# Designing a minibinder for Francisella RecX

A tryptophan, with a broad ring to pack against and an NH that can donate a hydrogen bond, sits in a loop of the target, the regulatory protein RecX from Francisella. The sequence shown may be just one domain of it. All structures and binding effects here are inferred by computation, not observed in experiments.

Target: MSLSKEKNYLLYLLAKQDYSRKQLFDKLTARENISNDEIVTLLDEFEKHKWLSDDRFARVFIISEISKYRGKRRIVNTAVYQKAVNYLLYNGFNFDEINFAISGEI

Starting minibinder, 70 residues: SRYSPDDIAKAIARELLEERLADVEESPDYDESTMEWMLDALAGSEEGRRVLASGDVDAMLDFVVRARLA

A model of the two together, with the target as the first chain:
């Protein structure tokens, strides 16, 4: 069944790195093997197992971007924050989710 | 070279995972270093070897994702 192959694909991706829900949704739609409803069901299951977490994805990404400015105690300058926020918006987060991820890390 | 028990376990895991992930290996997302990491994780711990011995590929994939997240 195509659902089994799509599950295997997602598990492989998540063994590589974190992804946002939107990133995985887009990858599955591009494969054209299962319906949007099946994709939603599969991603909901993955969130229940903690394999997929938008919060984790956002926090890991933000920490990585901040760490590139080592040696400073102050938070990264506005340009770096804008870039990170725009990246997260593009990947399916809204401002409330982004602010929550940033606040939790600080 | 000589085969260690870890090398044998990794070879078995590789065959099982390659069969299950055959369509992923043709994908632009495929990365040999990720496969090697997965094999190291399964072969390199007692829990991973128990999962390998079970022959349950779903359990193997779950184990390696959990190992990365730990």
């Amino acid at each position: 069944m195509s659902l089994s192959k799509e599950k295997n694909y997602l598990l492989y991706l998540l063994a590589k790195q974190d992804y946002s829900r939107k990133q995985l949704f887009d990858k599955l739609t591009a494969r054209e093997n299962i319906s949007n409803d099946e994709i939603v069901t599969l991603l909901d299951e993955f969130e229940k197992h903690k394999w997929l977490s938008d919060d984790r994805f956002a926090r890991v990404f933000i920490i990585s971007e901040i760490s590139k400015y080592r040696g400073k105690r102050r938070i990264v300058n506005t340009a770096v924050y804008q870039k990170a926020v725009n990246y997260l918006l593009y990947n399916g987060f809204n401002f409330d989710e982004i602010n929550f991820a940033i606040s939790g890390e600080i | 070279s000589r085969y260690s028990p870890d090398d044998i376990a990794k070879a078995i895991a590789r065959e099982l995972l390659e069969e299950r992930l055959a369509d992923v290996e043709e994908s632009p997302d495929y990365d040999e270093s990720t496969m090697e990491w997965m094999l190291d994780a399964l072969a390199g711990s007692e829990e991973g070897r128990r999962v390998l011995a079970s022959g349950d590929v779903d359990a193997m994939l779950d184990f390696v994702v959990r190992a990365r997240l730990a």

Every mutation is in the binder, and each design is compared with the baseline, the best design up to that point. The starting binder has no reliably modelled position on the target.

## 1. What happens to binding if we go with p.Asp29His?

Prediction: It gets weaker. A binder loop trades a negative charge for an imidazole ring. Neither version docks convincingly, so contacts cannot explain the loss, and Asp29 stays.

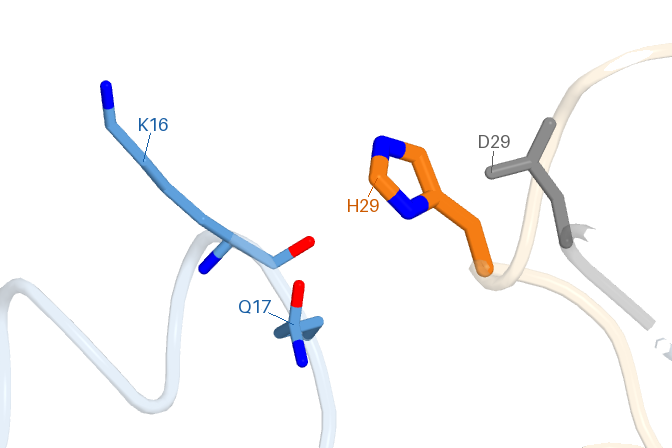
p.Asp29His near target Lys16 and Gln17, with the old binder laid onto the new pose; close-ups show old side chains in gray, new ones in orange and target residues in blue. Here and below, any dashes link polar atoms that lie close in one sampled model; the text goes by what most predictions agree on, which may be fewer bonds.

## 2. Does the p.Arg68Val variant bind less well than the baseline?

Prediction: Yes, less well. Valine removes a long, positive hydrogen-bond donor from the binder's fourth helix. With both placements uncertain, no lost partner can be identified. Arg68 is kept.

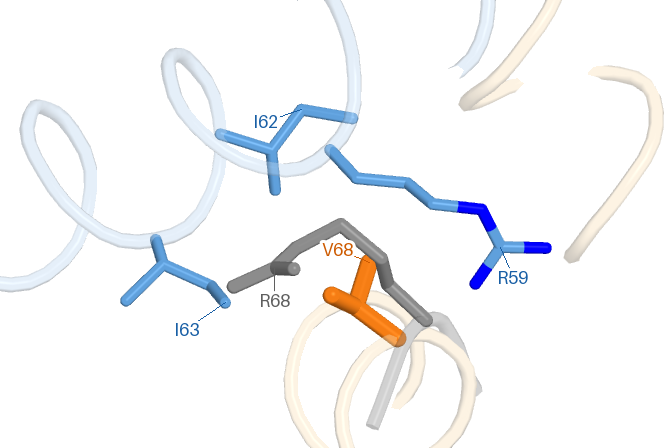
p.Arg68Val near target Arg59, Ile62 and Ile63, with the old binder laid onto the new pose.

## 3. What does p.Arg20Trp + p.Leu21Glu + p.Leu69Trp do to binding?

Prediction: It weakens binding. The first and fourth helices each gain a bulky ring, and a hydrophobic leucine becomes acidic. Docking remains unresolved and the effects cannot be separated. All three are dropped.

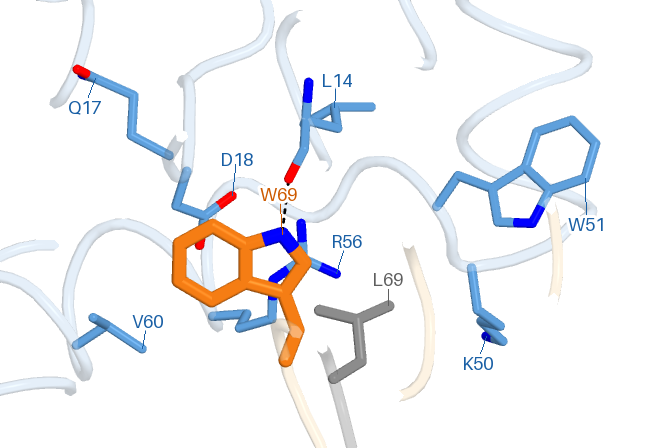
p.Leu69Trp with nearby target residues, including Leu14, Trp51 and Arg56.

## 4. How does binding respond to p.Arg20Lys + p.Val65Ala + p.Arg66Leu?

Prediction: It declines. The first helix keeps its positive charge, while the fourth loses a charge and has one hydrophobic side chain trimmed. There are no dependable contacts to say which matters, and the baseline stands.

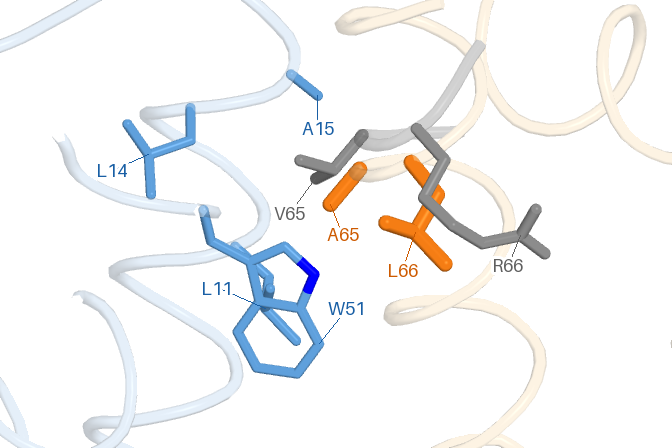
p.Val65Ala + p.Arg66Leu beside target Leu11, Leu14, Ala15 and Trp51.

## 5. Is p.Asp6Pro + p.Pro28Glu + p.Asp40Ser a weaker binder than the baseline?

Prediction: No, it binds about as well. The first two helices each lose an acid, and a loop swaps rigid proline for glutamate. The binder still finds no clear position, and the mutations are not kept.

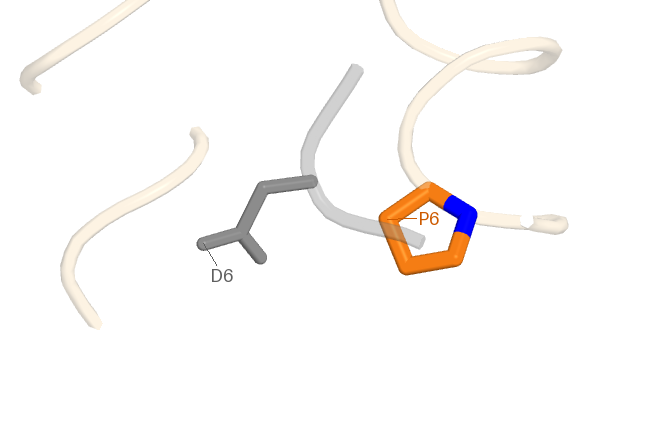
p.Asp6Pro, with no target residue close enough to draw.

## 6. What effect does p.Asp23Thr have on binding?

Prediction: It weakens binding. Threonine removes a charge from the first helix, and its branched side chain is generally a modest helix former. Without a trustworthy complex, the cause stays open. Asp23 remains.

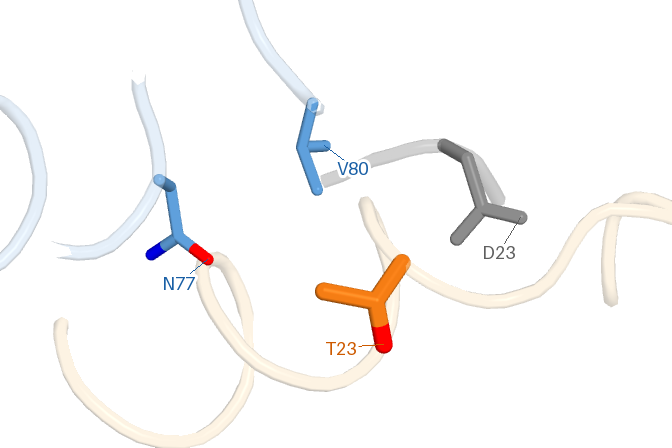
p.Asp23Thr near target Asn77 and Val80, with the old binder laid onto the new pose.

## 7. What happens to binding with p.Asp31Gly?

Prediction: It gets weaker. Glycine strips a carboxylate from a binder loop and allows more flexibility. Either could matter, but neither version is placed reliably. Asp31 stays.

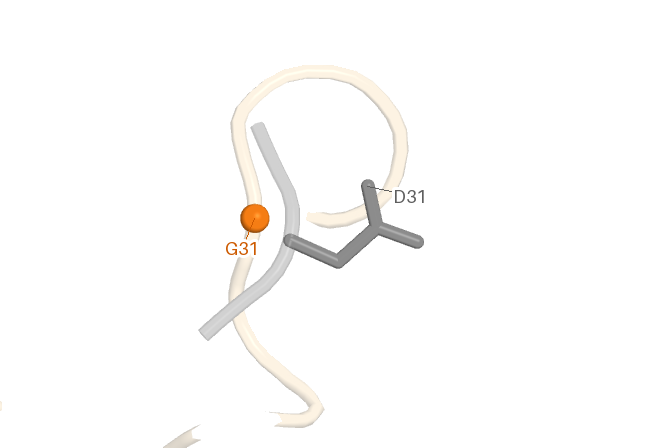
p.Asp31Gly, with the old binder laid onto the new pose and no target residue close enough to draw.

## 8. Does the p.Asp62Glu variant bind less well than the baseline?

Prediction: No, it binds far better, and a well-defined complex appears. Glu62, in the binder's fourth helix, forms a salt bridge with target Lys7 and rests against target Leu11 and Trp51. The charge is unchanged, so the extra methylene probably supplies useful reach and packing surface. This becomes the baseline.

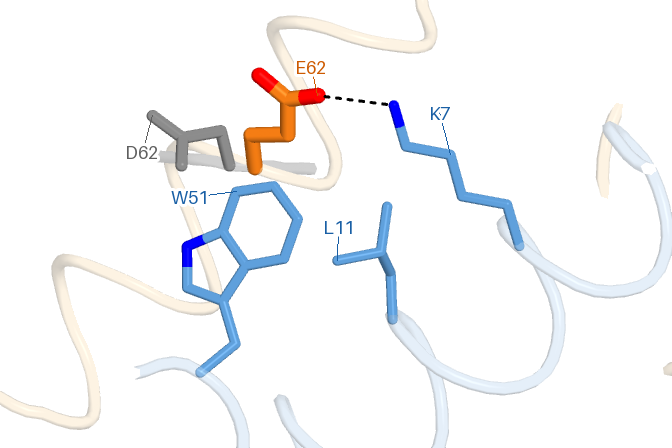
p.Asp62Glu with target Lys7, Leu11 and Trp51.

## 9. What does p.Tyr30Val do to binding?

Prediction: It weakens binding sharply, and the defined placement disappears. Binder Tyr30 only grazes target Tyr12, too little to explain such a loss. The ring may instead support the shape of its own loop. Tyr30 is retained.

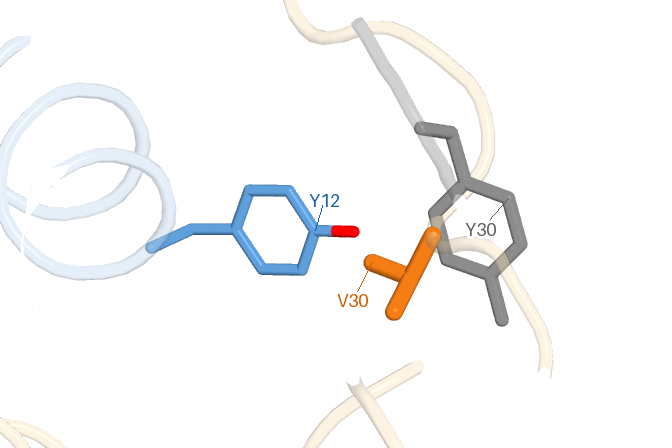
p.Tyr30Val beside target Tyr12, with the variant laid onto the earlier design's pose.

## 10. What happens to binding if we go with p.Arg2Pro + p.Thr34Met + p.Arg66Glu?

Prediction: It improves greatly. In the second helix, Thr34 lies against target Tyr12 and Lys16, and the longer Met34 also reaches Ala15. In the fourth, Arg66 merely brushes target Trp51, whereas Glu66 hydrogen-bonds to it, as suits a carboxylate beside an indole NH. Position 2 has no lasting target contact either way.

Elsewhere, binder Asp31 gains packing on target Lys16 and binder Arg68 bonds to the backbone of target Ala15, while binder Met38 loses touch with that alanine. This design alone cannot divide the credit, and all three mutations enter the baseline.

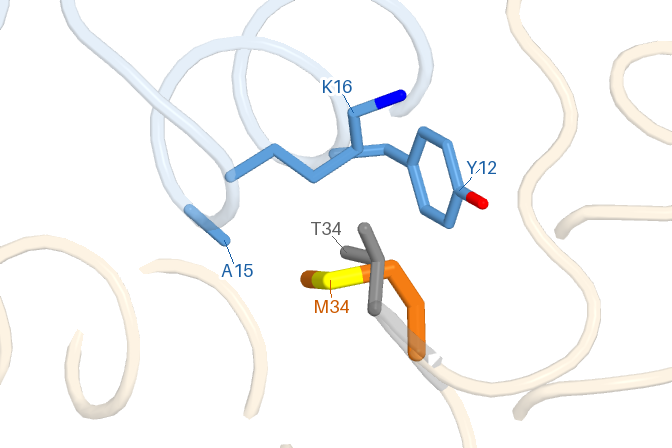
p.Thr34Met with target Tyr12, Ala15 and Lys16.

## 11. Is the p.Glu25Val variant a weaker binder than the baseline?

Prediction: Yes, it is weaker. Neither side chain at this first-helix position keeps contact with the target, but binder Asp31 stops packing against target Lys16. Valine may disturb the helix and the loop that follows it. Glu25 stays.

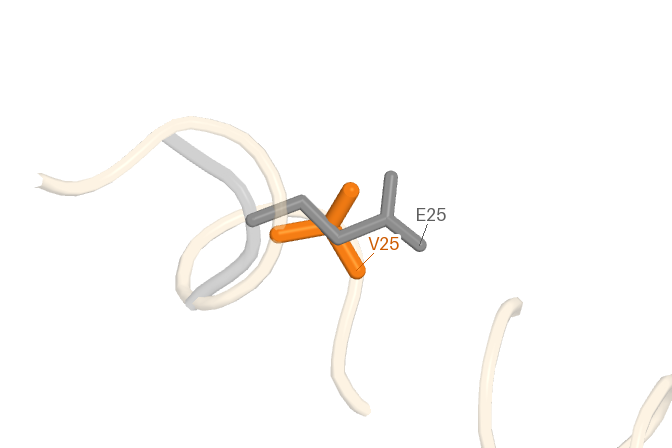
p.Glu25Val, with no target residue close enough to draw.

## 12. How does p.Met38Ala affect binding?

Prediction: It weakens binding greatly. Met38 extends from the binder's second helix onto target Tyr12, while alanine makes no sustained target contact. The aromatic ring seems to need the cover that a long, flexible hydrophobic chain gives. Met38 is kept.

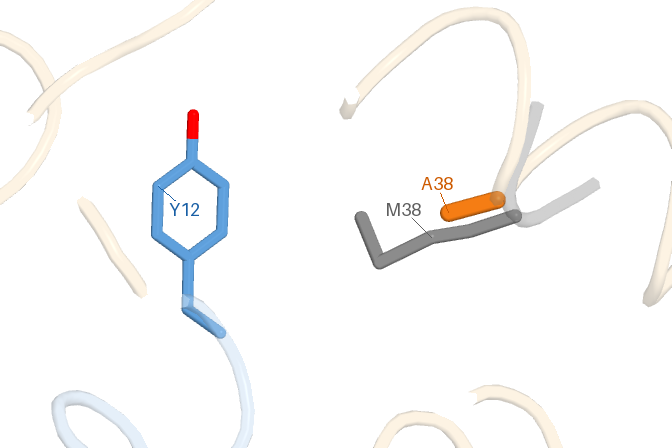
p.Met38Ala beside target Tyr12.

## 13. What happens to binding with p.Asp29Ile + p.Asp58Ile + p.Val65Ile?

Prediction: It gets much weaker, and docking becomes uncertain. In the baseline, loop residue Asp29 hydrogen-bonds to target Tyr9, forms a salt bridge with Lys27, touches Leu13 and makes a backbone hydrogen bond with Lys16. Isoleucine cannot supply the carboxylate's interactions.

In the fourth helix, Asp58 only skims target Asn8 and Leu11, while Val65 nestles among target Leu11, Leu14, Ala15 and Trp51, where an extra carbon might crowd. No single mutation can be blamed, and none is kept.

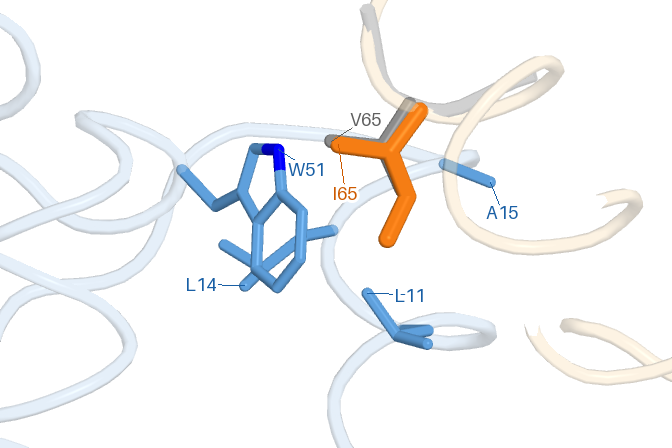
p.Val65Ile among target Leu11, Leu14, Ala15 and Trp51, with the variant laid onto the earlier design's pose.

## 14. Does the p.Met34Thr variant bind less well than the baseline?

Prediction: Yes, less well. This reversal isolates one mutation from design 10. Threonine still meets target Tyr12 and Lys16 but gives up Ala15. Binder Met38 regains that alanine, while binder Asp31 loses its packing on target Lys16. Methionine therefore contributes in its own right, probably by filling this patch better, and it stays.

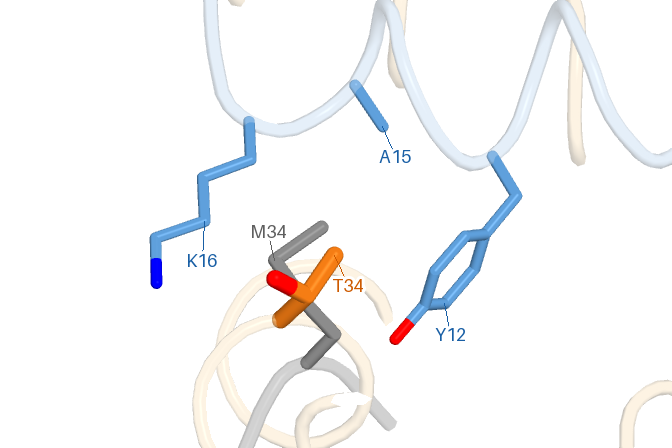
p.Met34Thr with target Tyr12, Ala15 and Lys16.

## 15. What does p.Asp58Asn + p.Arg68Lys + p.Leu69Glu do to binding?

Prediction: It weakens binding severely, leaving no reliable complex. Binder Arg68 hydrogen-bonds to the target backbone at Leu14, Ala15 and Gln17 and forms a salt bridge with Asp18, despite the like charge of target Arg56 nearby. Lysine keeps the charge but lacks arginine's spread of donors.

Binder Leu69 lies against target Trp51 and Arg56, packing that glutamate may reproduce poorly, and position 58 loses its charge at a marginal contact. Any of these could contribute, and the baseline stands.

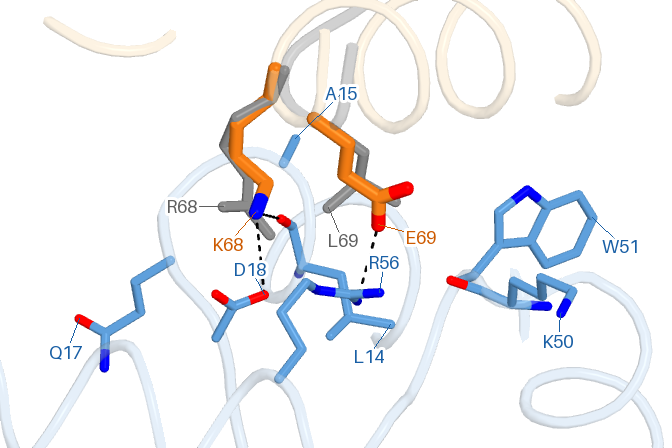
p.Arg68Lys + p.Leu69Glu with target Leu14, Ala15, Gln17, Asp18, Lys50, Trp51 and Arg56.

## 16. What happens to binding if we go with p.Asp58Glu?

Prediction: Nothing really; it is roughly unchanged. Where aspartate grazes target Asn8 and Leu11, the longer glutamate packs against target Lys7 and forms a salt bridge with it. That lysine already pairs with binder Glu62, which may be why a second acid adds little. Asp58 remains.

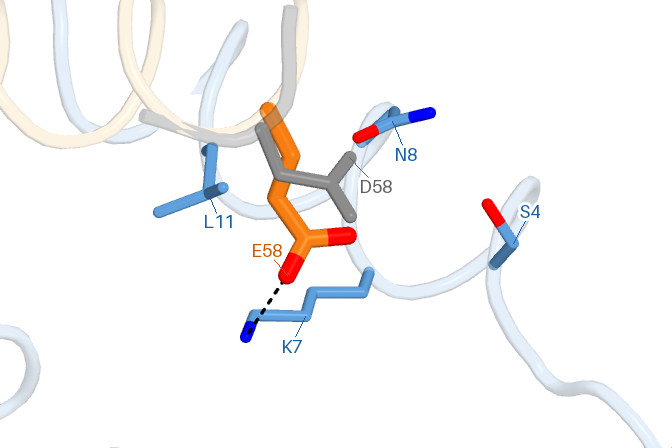
p.Asp58Glu with target Ser4, Lys7, Asn8 and Leu11.

## 17. Is p.Tyr3Ser + p.Trp37Arg + p.Ala53Glu a weaker binder than the baseline?

Prediction: No, it binds better. Positions 3 and 53, in a loop and the third helix, have no persistent target contact before or after. Trp37 in the second helix has none either, while Arg37 just brushes target Ala15 and Lys16. Binder Arg68 loses its packing on target Ala15.

These contacts do not explain the gain. All three side chains become more polar, which might suit the binder's surface, and together they enter the baseline.

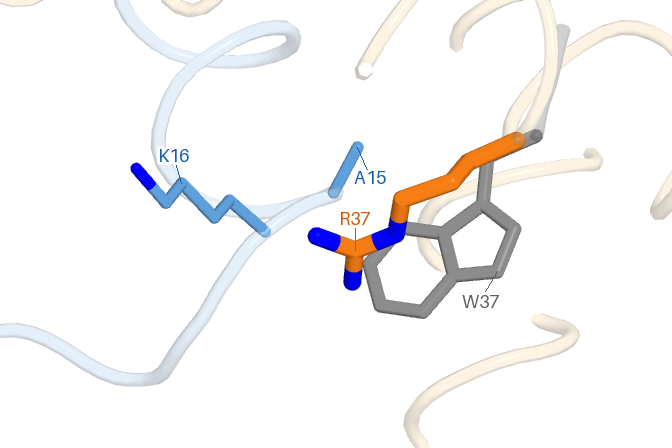
p.Trp37Arg near target Ala15 and Lys16.

## 18. What does p.Ser27Arg + p.Met34Trp + p.Leu61His do to binding?

Prediction: It weakens binding greatly, and the binder loses its clear placement. Loop residue Ser27 has only a glancing contact with target Tyr9, and arginine adds bulk and charge there. Rigid tryptophan may not fit where Met34 lies across target Tyr12, Ala15 and Lys16. Histidine puts a polar ring where Leu61, in the fourth helix, meets target Asn8 and Leu11. The causes cannot be separated, and all three are dropped.

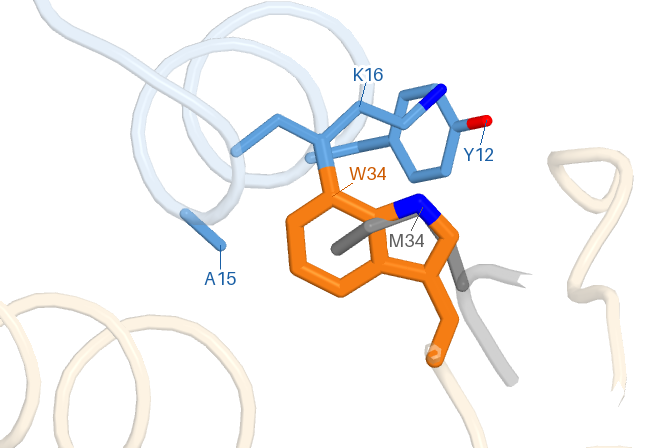
p.Met34Trp with target Tyr12, Ala15 and Lys16.

## Which design comes out best?

Design 17 does, with a confidently modelled interface and far better predicted binding than the start. It carries p.Arg2Pro + p.Tyr3Ser + p.Thr34Met + p.Trp37Arg + p.Ala53Glu + p.Asp62Glu + p.Arg66Glu.

Final sequence: SPSSPDDIAKAIARELLEERLADVEESPDYDESMMERMLDALAGSEEGRRVLESGDVDAMLEFVVEARLA

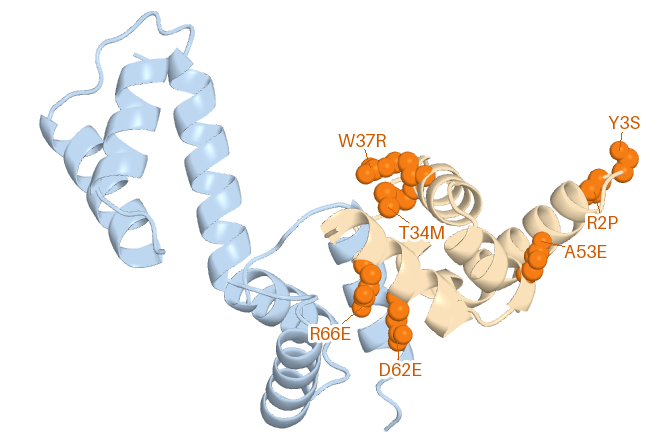
The final complex, with the target in pale blue, the binder in pale orange and side chains that differ from the start as orange spheres.

## What does this target want from a binder?

The predictions favor hydrophobic cover for the target helix that carries Leu11, Tyr12 and Ala15. Binder Leu21, Val24, Met34 and Met38 surround target Tyr12, and single mutations support methionine at both 34 and 38. Binder Leu61, Val65 and Leu69 cover the patch from target Leu11 to Trp51, though none is tested alone.

Around this core, the models favor well-placed charges. The clearest case is glutamate at binder position 62, paired with target Lys7. Binder Glu66 accepts a hydrogen bond from target Trp51, and binder Arg68 engages target Asp18 and the neighboring backbone. Binder Asp23, Asp29 and Asp31 pair with target Arg31, Lys27 and Lys16, respectively.

The predictions argue against shortening the side chains at binder positions 34, 38 and 62, and against valine at 25 or 30, even though those two hardly meet the target. Combinations that enlarge the packing residues or make them polar also fare poorly, and a second acid for target Lys7 brings no expected gain.